Client: The site on this Dabb family protein from Actinomycetes mixes basic and acidic side chains with a few small, uncharged ones. How does an antibody Fv compete with water for such a polar surface?

The target: MIRHVVLFKFKPGIDWNDPRALAAERTAAKVGTEVPQLRDWRYGRNLSTRDIAYDFLVDGLLNDMEDVEKYLVHPFHQDAIRQWREISDWVIVDVEV

The starting Fv: VH: QVQLQESGPGLVKPSETLSLTCTVSGFSISGQFWHWVRQAPGKGLEWLGVIHEPDDTTYNTPFTSRLTISVDTSKNQFSLKLSSVTAADTAVYYCARMKNTYFDHWGQGTLVTVSS VL: EIVLTQSPDFQSVTPKEKVTITCRASQSIDDSLHWYQQKPDQSPKLLIKHASELESGIPSRFSGSGSGTDFTLTINSLEAEDAATYYCQQKYSSPVTFGQGTKLEIK

The predicted pose of the binder on its target:
Amino acid sequence: MIRHVVLFKFKPGIDWNDPRALAAERTAAKVGTEVPQLRDWRYGRNLSTRDIAYDFLVDGLLNDMEDVEKYLVHPFHQDAIRQWREISDWVIVDVEV
Amino acid sequence: QVQLQESGPGLVKPSETLSLTCTVSGFSISGQFWHWVRQAPGKGLEWLGVIHEPDDTTYNTPFTSRLTISVDTSKNQFSLKLSSVTAADTAVYYCARMKNTYFDHWGQGTLVTVSS
Amino acid sequence: EIVLTQSPDFQSVTPKEKVTITCRASQSIDDSLHWYQQKPDQSPKLLIKHASELESGIPSRFSGSGSGTDFTLTINSLEAEDAATYYCQQKYSSPVTFGQGTKLEIK
Repeated sequence: MIRHVVLFKFKPGIDWNDPRALAAERTAAKVGTEVPQLRDWRYGRNLSTRDIAYDFLVDGLLNDMEDVEKYLVHPFHQDAIRQWREISDWVIVDVEV
Repeated sequence: QVQLQESGPGLVKPSETLSLTCTVSGFSISGQFWHWVRQAPGKGLEWLGVIHEPDDTTYNTPFTSRLTISVDTSKNQFSLKLSSVTAADTAVYYCARMKNTYFDHWGQGTLVTVSS
Repeated sequence: EIVLTQSPDFQSVTPKEKVTITCRASQSIDDSLHWYQQKPDQSPKLLIKHASELESGIPSRFSGSGSGTDFTLTINSLEAEDAATYYCQQKYSSPVTFGQGTKLEIK
């Protein structure tokens, strides 16, 4: 199985008081039930005060890399990414588990 | 352990509003996906809709004009209202939790009869 | 909307037999098909998720297979307590839909 992890970092001037951040979080929460390839879906806000910390996590479990590609092109995921791109940058890792 | 229990009147008159409440115990209602599903006597299962947040609902198309699903986080409950009922709305009504794309927990079910 | 068609609608079965129930989707849903057991006067109970993953606490005599449009639930060595109606369900896309059900009766 593949564990797909994304760490989001807010652009300068953005925080959790921004309505766009709240909307993006709500959309991210729904990804786990809207994208059928996801076997498990976890998300959450950063609790660390360290300077290297990112702001938000999503963590998806998928069957294989073919399902990762189906997830990436899924219309609901594309809408989530469009919202997150407005307010953040991100890094990813896909690992076999 | 998550437990779901439907409650509400078992008899509703035609043209009135069917109202049910699902009480969630053993787990917080916040951040989860709560569904209503019904089953007419001797028939299959029919999906009605889902609520995630107070203003985040999706309804099955035949019900969009009559159905309201709401959540009360302080009581750990979510509710169903179906207006303008007819005999065709007689069914066992289930509340259920969706995990990913499947239902992992179901309520016991409550029969609602629409009759004069 | 995605229509799920189960076969057979009804089957009279003998204990210890192998029983096979099918579900056909009107379009490909990959492996996003789930199976439920509903005993008389009870709520549905999840058996199989994602076509073939056995839910925790479900006996190993239950298994599922298939992907795309054709799916199978198998009960290997039927027990009397398995007399129930079985439903397949998808949310590959909204709305959530169920098959019409397959009723198993003993003898």

Consultant: Burying polar groups costs hydration, which new contacts must repay. Every structure and effect here comes from comparing computed models, with nothing measured. H: and L: mark the antibody's heavy and light chains, target residues have no prefix, and numbering is sequential along each chain. The baseline is the best design so far.

Client: If H:D56H is the only difference from the start, does binding stay the same?

Consultant: No, it is predicted to fall sharply. In CDR-H2, H:Asp56 lies against Lys30 and forms a salt bridge with it. Histidine leaves no reliable docking arrangement, plausibly because that charge pairing is gone.

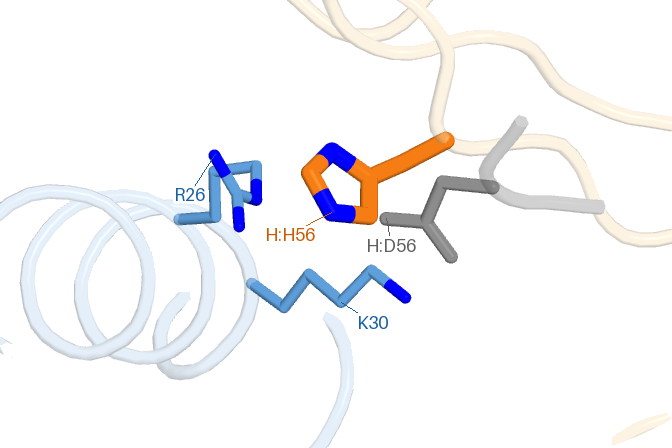
H:D56H near Arg26 and Lys30, with the old side chain gray, the new one orange and target residues blue. In every panel, a dashed line is a polar contact in that particular model; only those that persist from model to model count as bonds in the text.

Client: Should L:H50D go into affinity maturation?

Consultant: No, it is expected to undermine binding. L:His50 in CDR-L2 rests against Arg39. Aspartate keeps that contact and adds a salt bridge, but L:Glu53 loses its own, so the acids may be competing for one arginine.

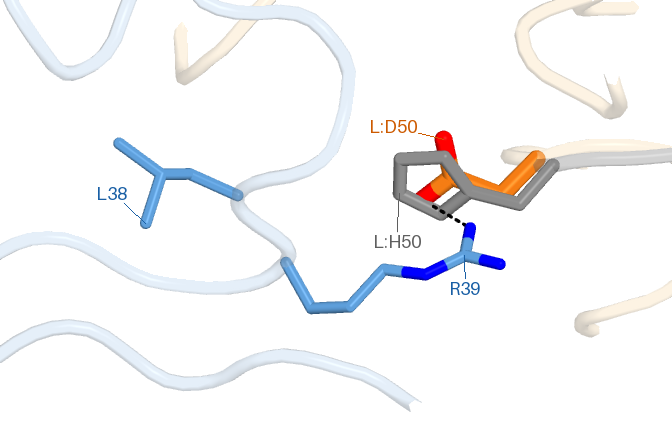
L:H50D beside Leu38 and Arg39.

Client: Estimate whether L:K91S/L:Y92T improves, impairs or maintains binding.

Consultant: It greatly impairs predicted binding. In CDR-L3, L:Lys91 pairs with Glu34 and hydrogen-bonds to the Thr33 backbone, while L:Tyr92 covers Pro36. The shorter replacements give no dependable complex, and their effects cannot be separated.

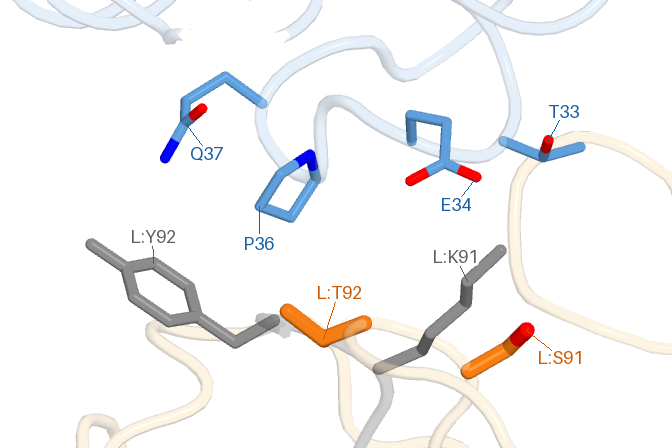
L:K91S/L:Y92T with Thr33, Glu34, Pro36 and Gln37.

Client: With only H:E53S/L:E53D changed, does binding hold steady?

Consultant: No, modelled binding decreases. Either residue at H:53 merely grazes Arg26. The shorter L:Asp53 loses the Arg39 salt bridge, and H:Asn100 shifts its hydrogen bond from the backbone of Arg39 to that of Leu38. Either edit could be responsible.

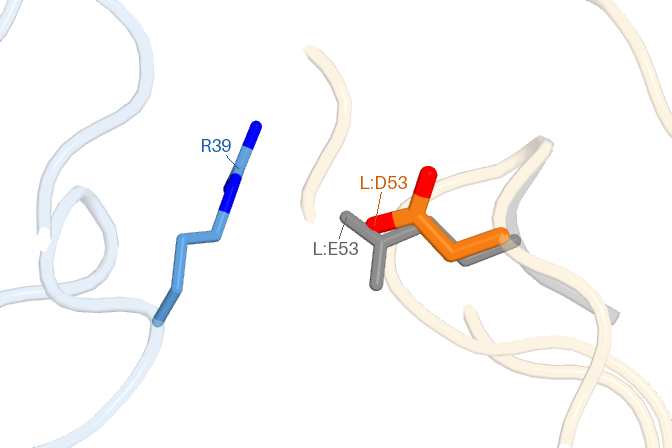
L:E53D and Arg39.

Client: Does H:H52F belong in the maturation round?

Consultant: Yes, it boosts predicted binding and enters the baseline. H:His52 in CDR-H2 only brushes Arg26, Ala29 and Lys30, whereas phenylalanine packs against all three. Its nonpolar ring probably suits the alanine methyl and the hydrocarbon stems of the basic residues. Thr33 also gains hydrogen bonds from L:Lys91 and the H:Asn100 backbone.

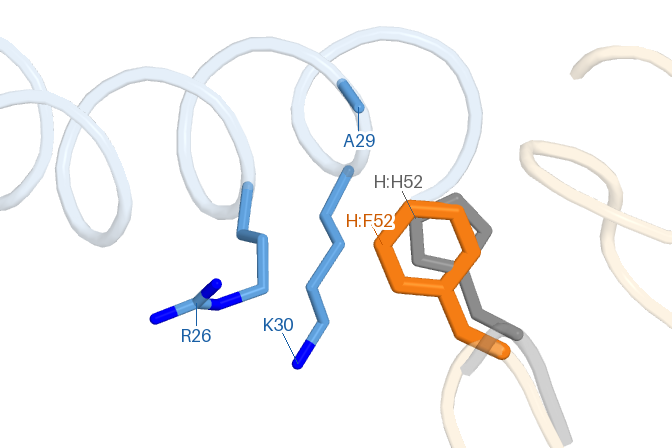
H:H52F with Arg26, Ala29 and Lys30.

Client: What is your estimate for H:F52Q/H:N100V?

Consultant: It likely impairs binding, by the prediction. Glutamine gives up the ring's close packing. In CDR-H3, valine trades the hydrogen bonds to Thr33 and the Arg39 backbone for packing against Gly32, Arg39 and Asp40, and H:Met98 settles against Thr33. Neither edit is tested alone.

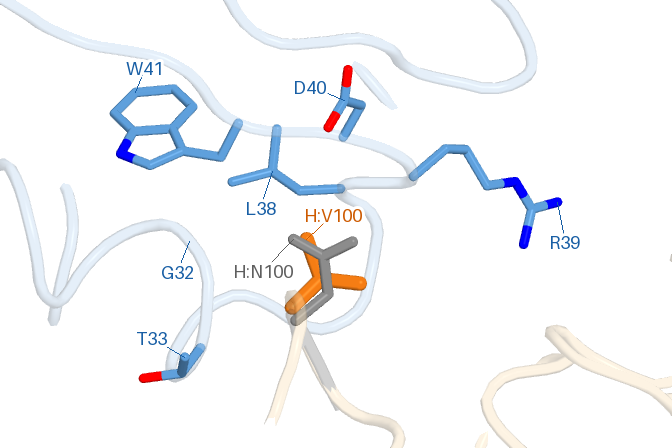
H:N100V near Gly32, Thr33, Arg39 and Asp40.

Client: Would L:D30Y alone leave binding unchanged?

Consultant: No, a large decrease is predicted. L:Asp30 in CDR-L1 hydrogen-bonds to Gln37 and pairs with Lys70. With tyrosine, the antibody cannot be placed confidently, perhaps through lost charge or added bulk.

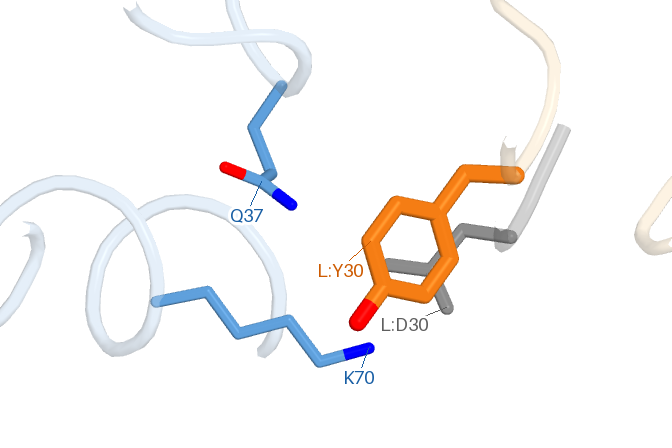
L:D30Y beside Gln37 and Lys70.

Client: Should maturation include H:F33E?

Consultant: No, it severely undermines computed binding. H:Phe33 in CDR-H1 lies against Lys30 and Thr33. Glutamate still contacts Thr33 and hydrogen-bonds to it, but loses the Lys30 packing and sits near Glu34, which probably repels it. The two recently gained Thr33 hydrogen bonds also disappear.

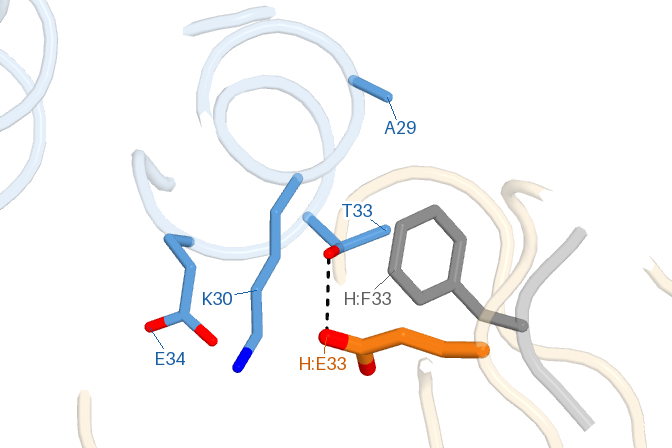
H:F33E with Ala29, Lys30, Thr33 and Glu34.

Client: Does H:G31R/H:P54E improve, impair or maintain binding?

Consultant: It is expected to improve it, and both edits join the baseline. In CDR-H1, H:Gly31 grazes Tyr43, and arginine lightly reaches Glu25 too. Neither residue at H:54 in CDR-H2 makes lasting target contact. These contacts do not explain the gain or show which edit supplies it.

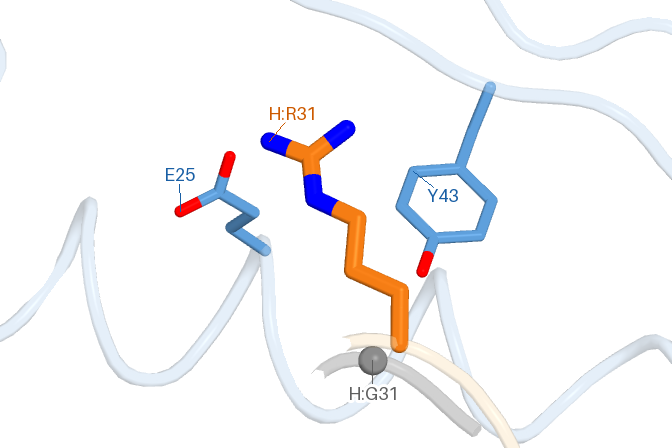
H:G31R near Glu25 and Tyr43.

Client: If L:D30H is the sole change, is binding the same?

Consultant: No, predicted binding drops. Histidine only skims Gln37 and Lys70, losing aspartate's bonds to both. L:Asp31 gains a hydrogen bond to Asn63, but heavy-chain contacts with Ala29, Lys30 and Thr33 loosen. Together with the tyrosine design, this suggests that a small acid suits L:30.

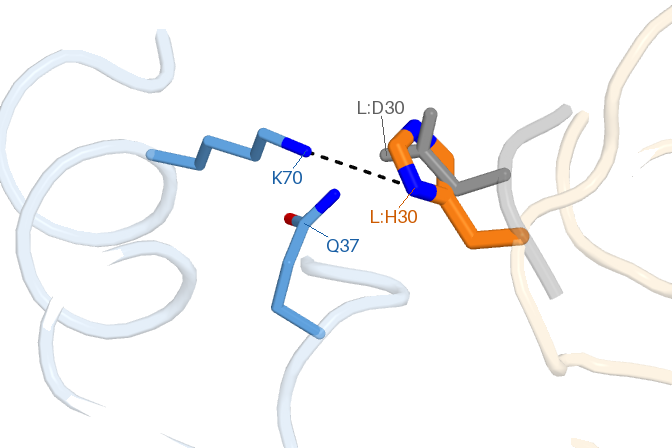
L:D30H beside Gln37 and Lys70.

Client: Is H:M98H/L:S32G one for the maturation round?

Consultant: No, it is predicted to weaken binding greatly. Histidine in CDR-H3 presses on Thr33, which methionine only brushes, while glycine in CDR-L1 loses serine's faint contact with Pro36. Two Thr33 hydrogen bonds vanish, as does H:Asp56 packing against Lys30. Either edit might be unsettling its neighbours.

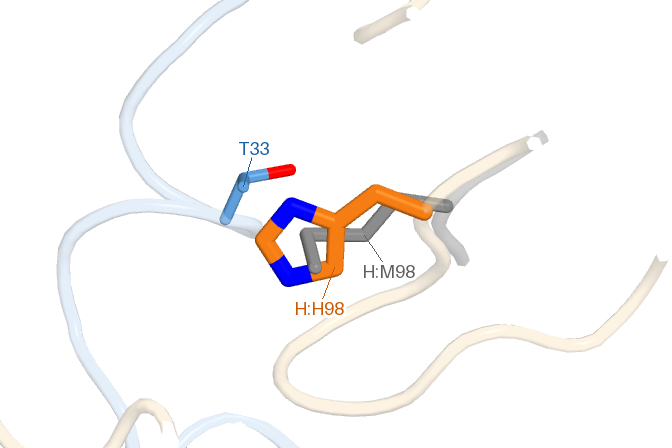
H:M98H and Thr33.

Client: How do you expect H:F52H to affect binding?

Consultant: The reversion impairs it in the model. Histidine makes only glancing contact with Ala29, Lys30 and Tyr43, and the same two Thr33 hydrogen bonds go. H:Arg31 gains one to the Tyr43 backbone, apparently too little to replace phenylalanine's packing.

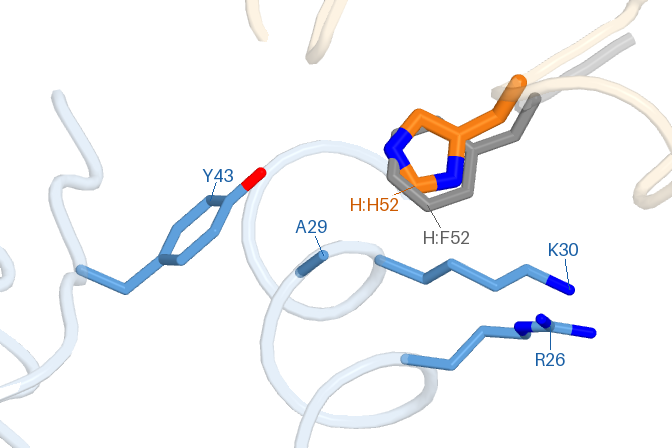
H:F52H with Arg26, Ala29, Lys30 and Tyr43.

Client: Does binding stay level with just H:N100L?

Consultant: No, it is predicted to increase, so leucine enters the baseline. Asparagine's hydrogen bond to the Arg39 backbone gives way to packing against Gly32, Arg39 and Asp40. Leucine keeps the backbone hydrogen bond to Thr33 that the valine design lacks, and this combination may explain the gain. H:Arg31 also settles against Glu25, while H:Thr101 loses its packing with Pro36.

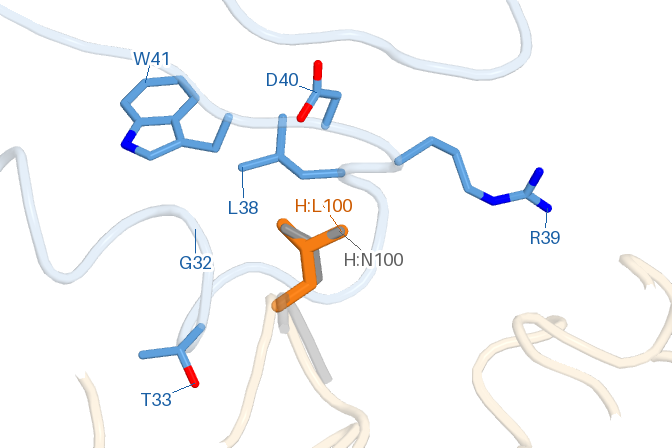
H:N100L near Gly32, Thr33, Arg39 and Asp40.

Client: Should L:E53D go into maturation by itself?

Consultant: It is optional: predicted binding is about the same, and the baseline keeps glutamate. Aspartate again loses the Arg39 salt bridge, which seems dispensable here. That casts suspicion on H:E53S in the earlier pair, though the baseline has since changed.

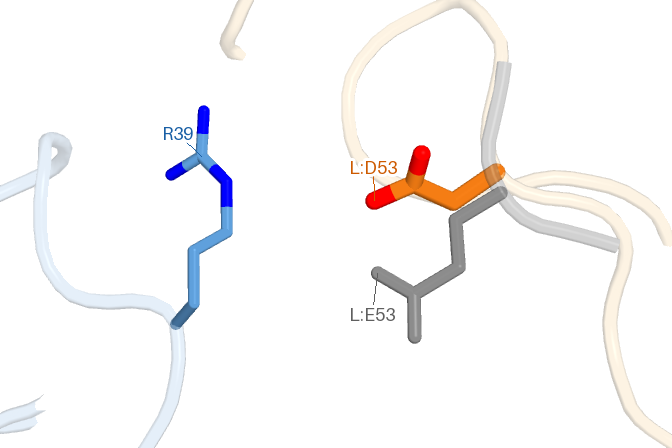
L:E53D beside Arg39.

Client: Estimate the effect of H:F52P/L:S32Y.

Consultant: Severe impairment is predicted. Proline removes the ring lying against Ala29 and Lys30, and tyrosine adds bulk where serine just reaches Pro36. No trustworthy arrangement emerges, so the cause remains uncertain.

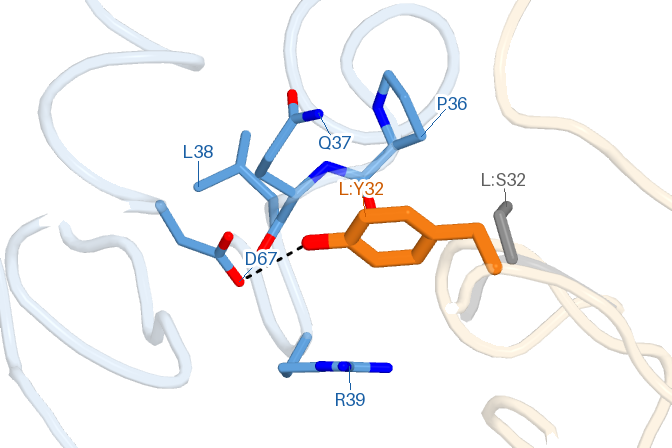
L:S32Y near Pro36, Gln37 and Asp67.

Client: If only H:M98F differs from the baseline, is binding unchanged?

Consultant: No, computed binding decreases. Phenylalanine contacts Thr33 more closely than methionine does, but H:Arg31 loses its packing against Glu25. As in the histidine design, a rigid ring may fit here less well than a flexible chain.

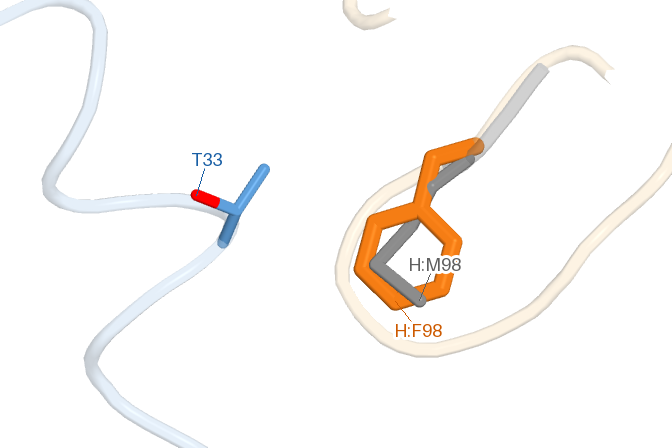
H:M98F and Thr33.

Client: Should L:S32R/L:E53Y go forward?

Consultant: No, it strongly undermines predicted binding. Where serine only grazes Pro36, arginine packs against Pro36 and Gln37, hydrogen-bonds to their backbones and pairs with Asp67. Tyrosine loses the Arg39 salt bridge. The contacts do not explain so large a fall, although dehydrating arginine could be costly.

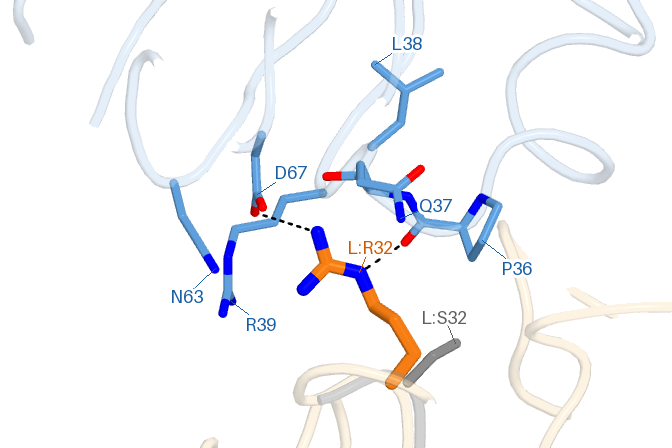
L:S32R with Pro36, Gln37 and Asp67.

Client: Which design comes out best overall?

Consultant: The one carrying H:G31R/H:H52F/H:P54E/H:N100L, with a confidently modelled interface and far better predicted binding than the start.

Its sequence: VH: QVQLQESGPGLVKPSETLSLTCTVSGFSISRQFWHWVRQAPGKGLEWLGVIFEEDDTTYNTPFTSRLTISVDTSKNQFSLKLSSVTAADTAVYYCARMKLTYFDHWGQGTLVTVSS VL: EIVLTQSPDFQSVTPKEKVTITCRASQSIDDSLHWYQQKPDQSPKLLIKHASELESGIPSRFSGSGSGTDFTLTINSLEAEDAATYYCQQKYSSPVTFGQGTKLEIK

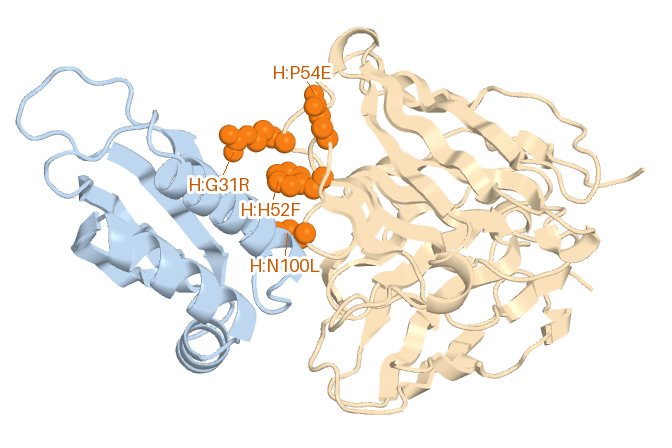
The final complex, with the target pale blue, the binder pale orange and side chains that differ from the start as orange spheres.

Client: What does this target want from a binder?

Consultant: The predictions favor nonpolar packing supported by matched charges. Phenylalanines at H:33 and H:52 cover Ala29, Lys30 and Thr33 between them, and leucine at H:100 covers Gly32, Arg39 and Asp40. Aspartates at H:56 and L:30 meet Lys30 and Lys70, while L:Lys91 pairs with Glu34 and L:Tyr92 rests on Pro36. Arg39 has partners in L:Asp31 and L:Glu53, though the latter's bridge seems expendable. H:Arg31 pairs with Glu25 in the final model, but lies near the like-charged Arg45, and its own contribution is unresolved.

The predictions disfavor acids at H:33 and L:50, rings at H:98 and L:30, and removing the H:52 phenylalanine. Replacing L:Ser32 also warrants caution, though that evidence comes only from paired edits. A new contact is most promising when the surrounding ones, especially the Thr33 hydrogen bonds, survive.